One Minibinder and a Peptidase M14 Domain Protein

The target is a Peptidase M14 domain-containing protein from Oxalobacteraceae, and the binder is a minibinder of 81 residues.

Target sequence: MFAVAGLLVMPPAGSLFAAPTPSAPAPAKPKPVTDWCTPLVERLPKVSLTDCKNSKLSPTGANSLNGFPVLFRDIKADAKHPQAIRVLLLGGIHGDEQTASSIVFKWMDTMQKSPLEFNWRIAPIVNPDGLLAPKPRRVNARGIDLNRNFPTPNWQKEAPSYWARVTRSDPRRYPGKAPISEPESRWVYETIEKYKPDVIISVHAPFGVLDFDGPTTPPDRFGRLIYNRVGVYPGSLGNYSGLHKDIPVVTIELPNATQMPPDAEVQRIWQDMQTWIRQNVATPLKTARNP

Starting binder sequence: MSKSDDKIFRKIMKLLRELRKTKDLKKAKKLAKEIAKEPLKLKRLKKYNIKHFPEKVREISKNAKTKEEYIKEGKEIVELL

The structures and the binding outcomes described here are all computed, not measured, and any of them could be wrong.

The first design carries R20→N + E34→Q + R44→Y + Y48→S, with the starting binder as the baseline. R20, in helix 1, hydrogen-bonds to the target's N228 and to the backbone of its R229, and also lies against R229. R44, in a loop, and Y48, in helix 3, only graze the target's P206 and R172, while E34, in helix 2, has no lasting contact. Predicted binding to the target goes downward, so the baseline stays. The new complex is modelled too uncertainly to read its contacts. R20 gives up the most contact, but with four replacements made together the cause remains open.

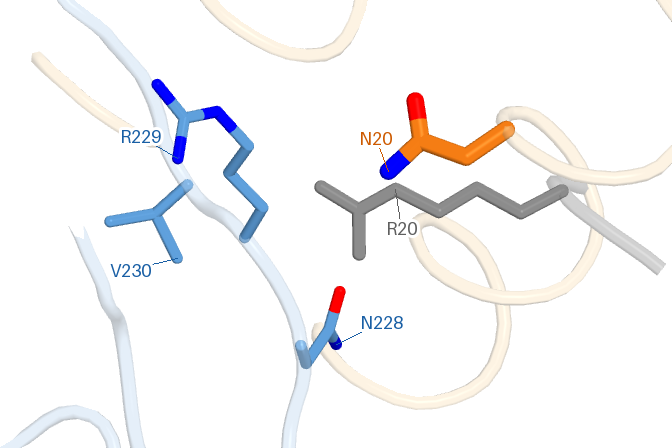
Close-up of R20→N, with the old side chain in gray, the new one in orange and the target's N228, R229 and V230 in blue. Dashes in these pictures mark polar contacts in a single prediction; some don't hold up in repeat predictions, and the text doesn't count them.

The second design is R20→Y + E79→A. R20 has the contacts just described. E79, in helix 4, forms salt bridges with the target's R148 and R173, lies against Y162, and hydrogen-bonds to R173 through its own backbone. Swap in both replacements and the binder ends up, by prediction, weaker than the baseline, which is kept. No reliable new contacts can be read. Alanine has no charge to offer the two arginines, which may explain part of the loss, though tyrosine at position 20 could also contribute.

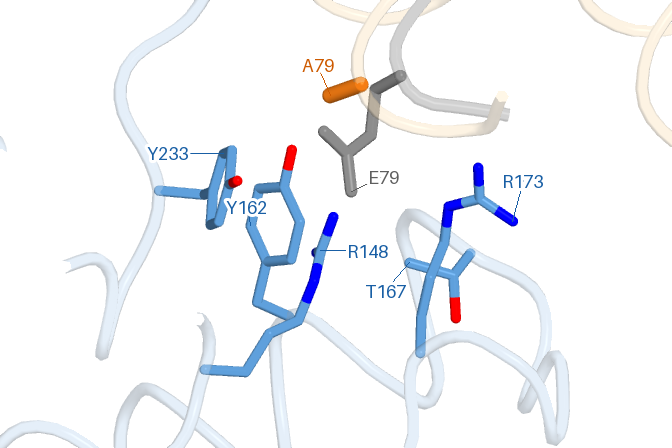
Close-up of E79→A, with the target's R148, Y162, T167, R173 and Y233.

Next comes F9→L + R17→A + E59→I + E79→M. In helix 1, F9 packs against the target's P206 and F207, and R17 lightly brushes I226 and N228. E59, in helix 3, pairs with the target's R168, and E79 pairs with R148 and R173. On a quick pass, this combination seems to hurt predicted binding, and the baseline is unchanged. The model gives no dependable view of the new side chains. Two acids that face target arginines become uncharged, a plausible reason for the loss, although the four effects cannot be separated.

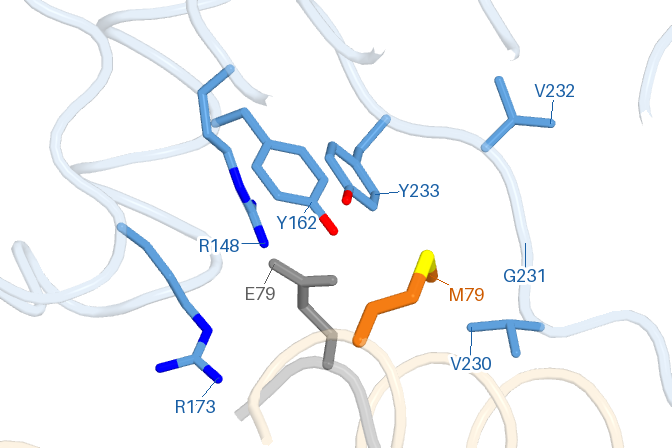
Close-up of E79→M, with the target's R148, Y162, R173, V230, G231, V232 and Y233.

The next design is L16→N + Y48→S. L16, in helix 1, makes slight contact with the target's N228 and R229, and Y48 makes equally slight contact with R172. For this variant, we would expect binding to be weaker than the baseline's, so neither replacement is carried forward. The predicted placement is too unsure to show what N16 and S48 touch. The faint original contacts do not explain the result.

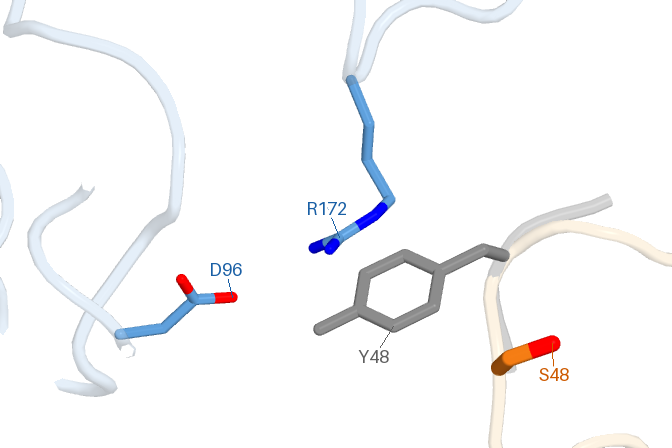
Close-up of Y48→S, with the target's D96 and R172.

K3→V + R17→F changes two positions in helix 1. K3 lies at the edge of the interface, just reaching the target's Q259, and R17 just reaches I226 and N228. K3→V + R17→F and predicted binding to the target: upward. This design becomes the baseline. F17 now packs against the target's N228, and V3 lightly touches N256 and Q259. Elsewhere, the binder's D6 gains contact with P206 and a hydrogen bond to the backbone of A257, and R10 gains one to the backbone of P255. The broad aromatic ring of F17 probably offers more contact surface, but K3→V was not tested apart from it.

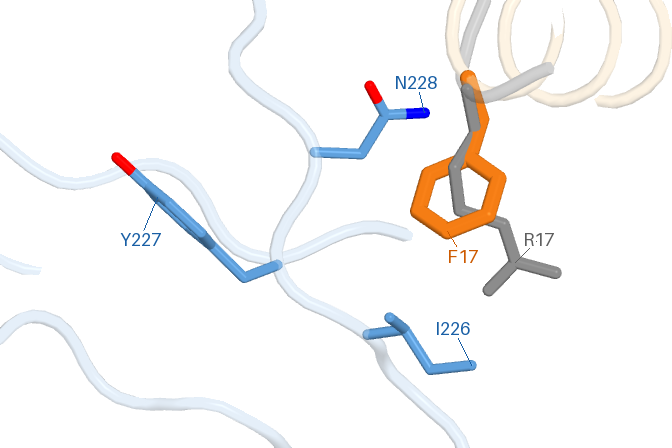
Close-up of R17→F, with the target's I226, Y227 and N228.

L16→N is now tried alone. In the new baseline, L16 makes only slight contact with the target's R229. Swap in asparagine and the binder ends up far weaker by prediction, so L16 stays. The new contacts cannot be read with confidence. The replacement trades a greasy side chain for a polar one, but so slight a contact does not account for so large a predicted loss.

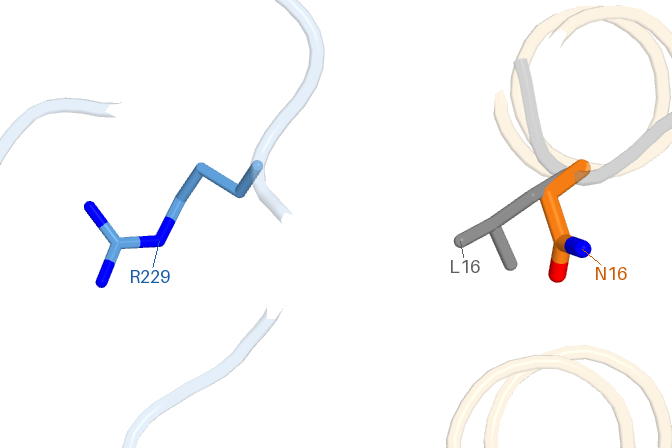
Close-up of L16→N, with the target's R229.

E79→I is also a single replacement. E79 still pairs with the target's R148 and R173, packs against Y162 and V166, and uses its backbone to hydrogen-bond to R173. A quick pass on E79→I: it seems to hurt predicted binding badly, and the baseline holds. The pose is too doubtful to assign contacts to I79. Isoleucine can pack but cannot form a salt bridge, so the likely reason is the lost negative charge between two target arginines.

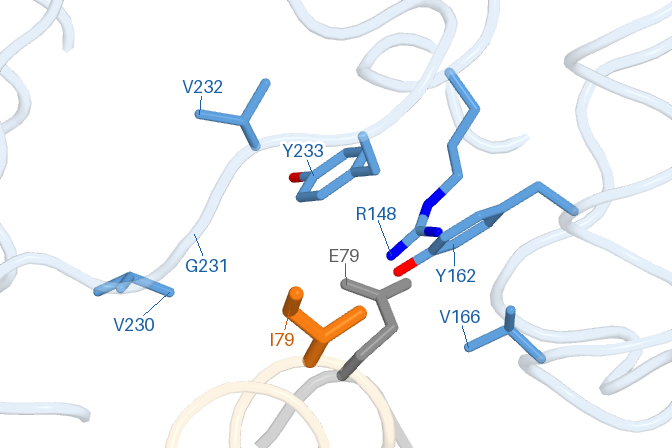
Close-up of E79→I, with the target's R148, Y162, V166, V230, G231, V232 and Y233.

The next design joins F17→Y to E79→Q. F17 packs against the target's N228, and E79 has the contacts just listed. For the paired variant, we would expect binding to be weaker than the baseline's, and F17 and E79 remain. Its new contacts are not modelled reliably. Glutamine is close to glutamate in size but uncharged, which again points to charge as the likely need at position 79. The effect of Y17 is not isolated.

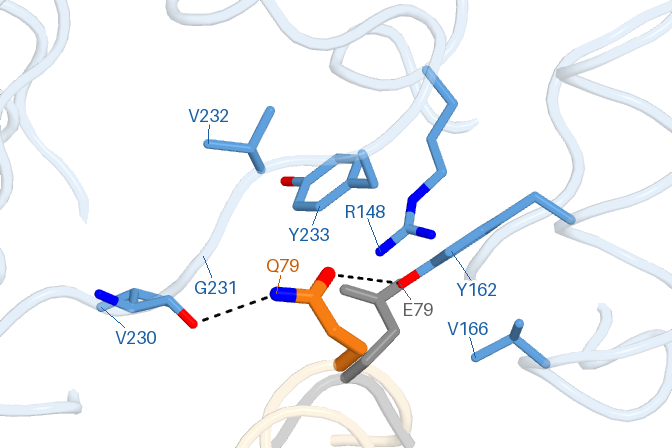
Close-up of E79→Q, with the target's R148, Y162, V166, V230, G231, V232 and Y233.

R10→Q + K47→Y + E55→Y + E79→N spans three regions. R10, in helix 1, packs against the target's P255 and hydrogen-bonds to its backbone. In helix 3, K47 has no lasting contact, while E55 forms a salt bridge with R168. E79 keeps its pairing with R148 and R173. Predicted binding to the target goes sharply downward, and the baseline is retained. The new arrangement is too uncertain to describe. The design removes two acids that sit opposite target arginines, a likely contributor, but no single replacement can be blamed.

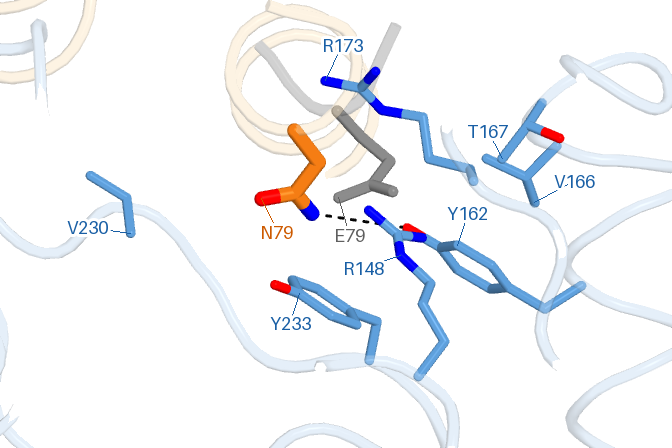
Close-up of E79→N, with the target's R148, Y162, V166, T167, R173, V230 and Y233.

V3→E + R10→K + N49→T + E79→D follows. V3 lightly touches the target's N256 and Q259, R10 holds P255, N49 in helix 3 brushes D170, and E79 makes its usual contacts. Swap in all four and the binder ends up weaker than the baseline by prediction, so none is kept. The modelled pose shifts. D79 keeps the salt bridge with R148 and the backbone hydrogen bond to R173, adds a hydrogen bond to Y162 and packs against Y162 and Y233, but loses the salt bridge with R173. E3, K10 and T49 make no lasting contact, and D6 loses its contacts with P206, N256 and A257. Which change matters most is unresolved.

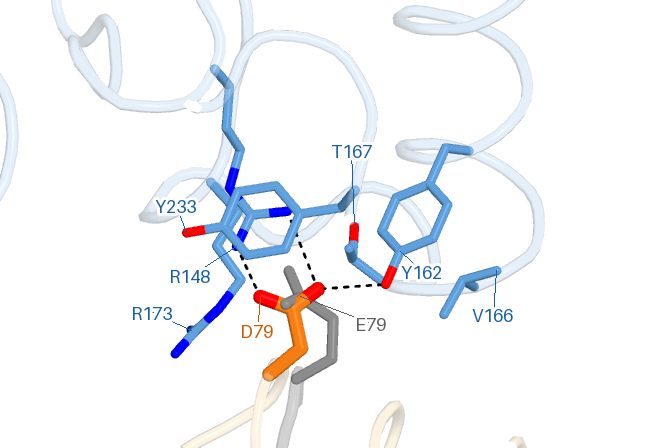
Close-up of E79→D in the four-replacement design, with the target's R148, Y162, V166, T167, R173 and Y233.

Now E79→D is paired with R20→N. R20 hydrogen-bonds to the target's N228 and the backbone of R229, and also packs against R229. E79 pairs with R148 and R173. A quick pass on R20→N + E79→D: the pair seems to help predicted binding and becomes the baseline. N20 keeps both hydrogen bonds, and D79 keeps R148 while bonding to Y162 and packing against Y233. L16 now packs against V230, although D6 loses contacts with P206 and N256, and the binder's K75 comes close to the like-charged R229. One possible reason is that N20 holds its partners without placing a positive charge beside R229, but the pair's effects are not separated.

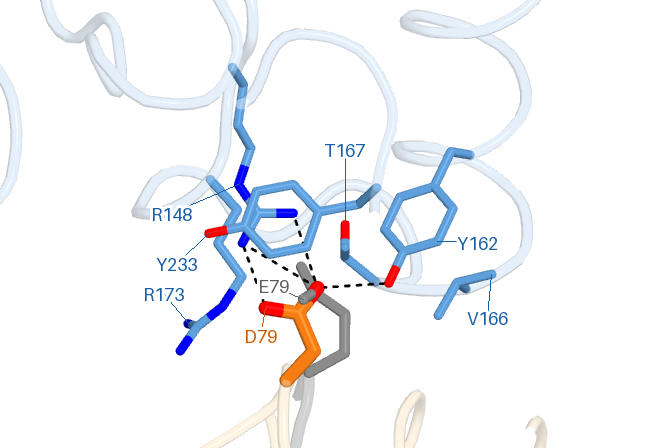
Close-up of E79→D in the paired design, with the target's R148, Y162, V166, T167, R173 and Y233.

K75→H is a single replacement in helix 4. K75 packs against the target's V230 and G231, with its positive charge near that of R229. For the K75→H variant, we would expect binding to be stronger than the baseline's, and H75 is carried forward. It keeps V230 and G231 and now packs against R229 as well. Histidine is usually mostly neutral near neutral pH, so relief from charge repulsion is a likely reason.

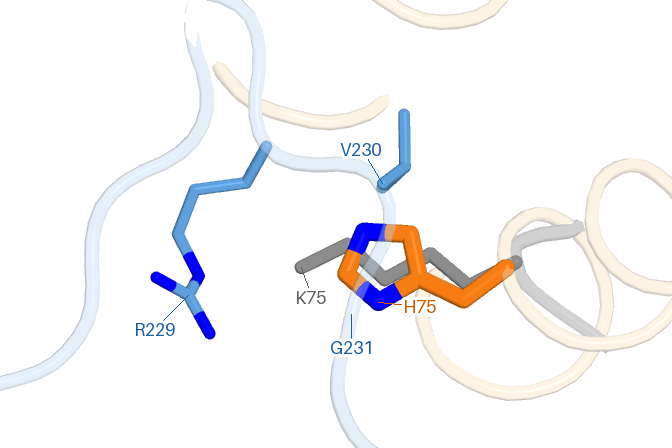
Close-up of K75→H, with the target's R229, V230 and G231.

N49→K is tested alone in helix 3. N49 hydrogen-bonds to the backbone of the target's T167 and packs against D170. N49→K and predicted binding to the target: no real change, so the baseline keeps N49. K49 makes no lasting contact. The lost contacts therefore seem to contribute little in this model.

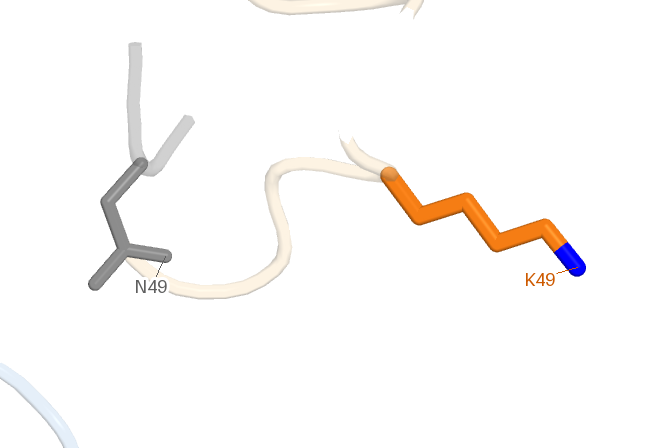
Close-up of N49→K, with the old binder laid onto the new pose and no target residue near enough to be drawn.

V3→A + E76→H comes next. V3 has no lasting contact in this baseline, and E76, in helix 4, packs against the target's V166. Swap in the pair and the binder ends up binding about as well as the baseline by prediction, so the baseline is unchanged. H76 reaches Y162 as well as V166, while A3 still touches nothing steadily. The binder's M1 gains contact with P206, but its K56 comes near the like-charged R168, which may offset the gains.

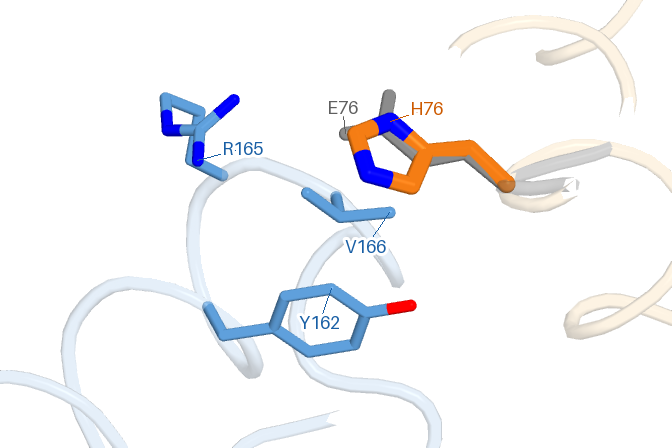
Close-up of E76→H, with the target's Y162, R165 and V166.

The next design is F9→M + K37→Y + E38→N + Y48→S. F9 packs against the target's P206 and F207. K37 and E38, in helix 2, and Y48, in helix 3, have no lasting contact. On a quick pass, the combination seems to help predicted binding, and all four replacements enter the baseline. M9 keeps F207 but not P206, and the other three still touch nothing steadily. At R168, a hydrogen bond from H52 takes the place of E55's salt bridge. These contacts do not explain the gain.

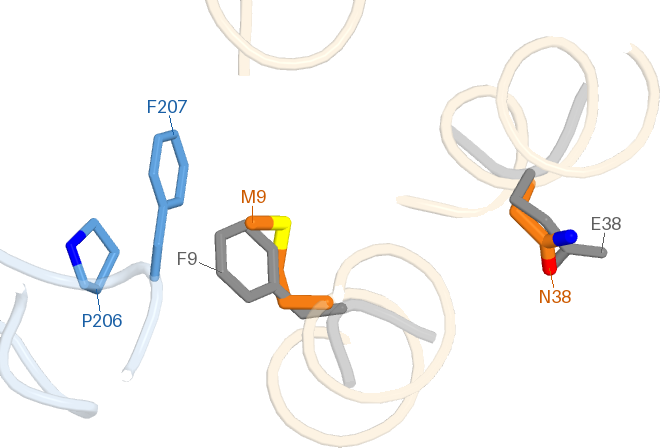
Close-up of F9→M and E38→N, with the target's P206 and F207.

D6→Q changes one residue in helix 1, where D6 only grazes the target's N256. For this variant, we would expect binding to be weaker than the baseline's, so D6 stays. Q6 grazes N256 in the same way. E55 and E59 even gain salt bridges with R168, and L80 gains a backbone hydrogen bond to R173, while H52 loses its hydrogen bond to R168. The replacement removes a negative charge, but the contacts do not explain the loss.

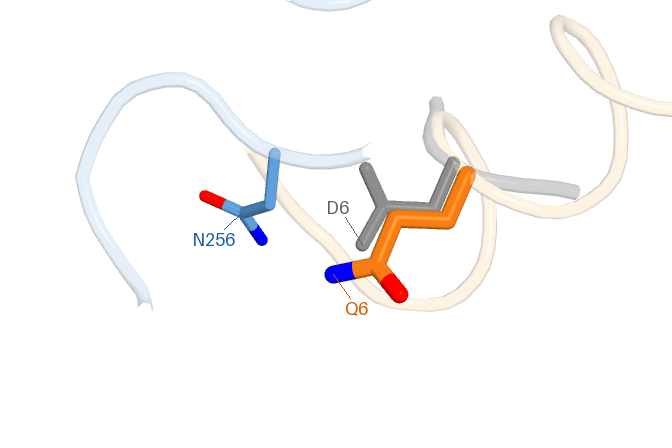
Close-up of D6→Q, with the target's N256.

L16→N returns, now with H52→V. L16 packs against the target's V230, and H52, in helix 3, packs against and hydrogen-bonds to R168. L16→N + H52→V and predicted binding to the target: no clear direction, so the baseline stands. N16 hydrogen-bonds to N228 and to the backbone of R229, V52 still packs against R168, E55 regains its salt bridge there, and V78 packs against V230. The new polar contacts may repay what the lost ones gave.

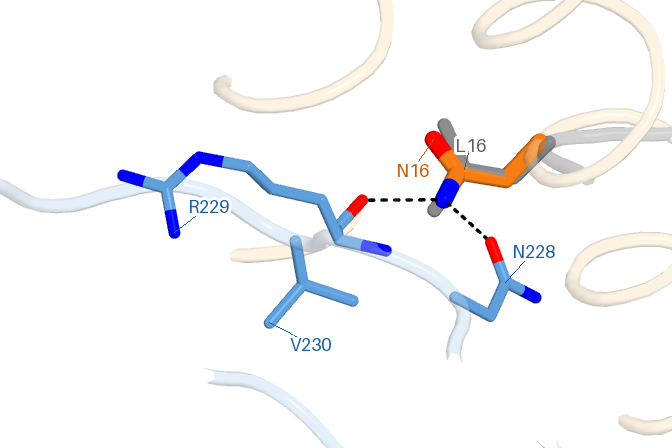
Close-up of L16→N in the paired design, with the target's N228, R229 and V230.

The best design overall is therefore the one that took in F9→M + K37→Y + E38→N + Y48→S, on top of K3→V, R17→F, R20→N, E79→D and K75→H. It is predicted to bind far better than the starting binder.

Final binder sequence: MSVSDDKIMRKIMKLLFELNKTKDLKKAKKLAKEIAYNPLKLKRLKKSNIKHFPEKVREISKNAKTKEEYIKEGHEIVDLL

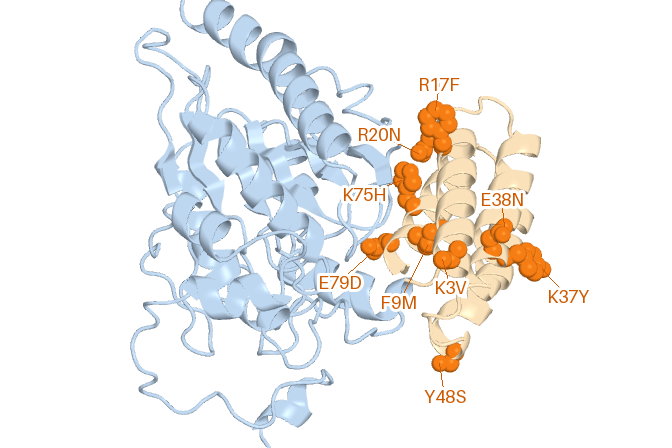
The whole final complex, with the target in pale blue, the binder in pale orange and the side chains that differ from the start as orange spheres.

The predictions favor a binder that answers this target's charges and covers its greasy patches. The clearest need is an acid at position 79, facing R148, R173 and Y162. Every uncharged replacement there came in a weaker design, including isoleucine on its own. Aspartate appears in the final design, but its advantage over glutamate is never isolated.

Near R229, the model favors side chains that make contact without adding positive charge. H75 is the best-supported example, since it was tested alone. N20 fits the same idea, though it succeeded only alongside D79 and failed within an earlier group. Position 17 seems to suit phenylalanine against N228, again with the doubt of a paired test.

Around F207, greasy side chains at positions 9, 13 and 78 carry the contact. Methionine at 9 belongs to a favored group, and leucine to an unfavored one, so neither is judged alone. Leucine is the safer choice at 16: asparagine was very costly alone in an earlier baseline, yet tolerated later beside V52. Aspartate at 6 is worth keeping, even though its contacts do not show why. Position 49 appears more forgiving.

What to avoid, on these predictions, is an uncharged side chain at 79 or a lysine crowding R229.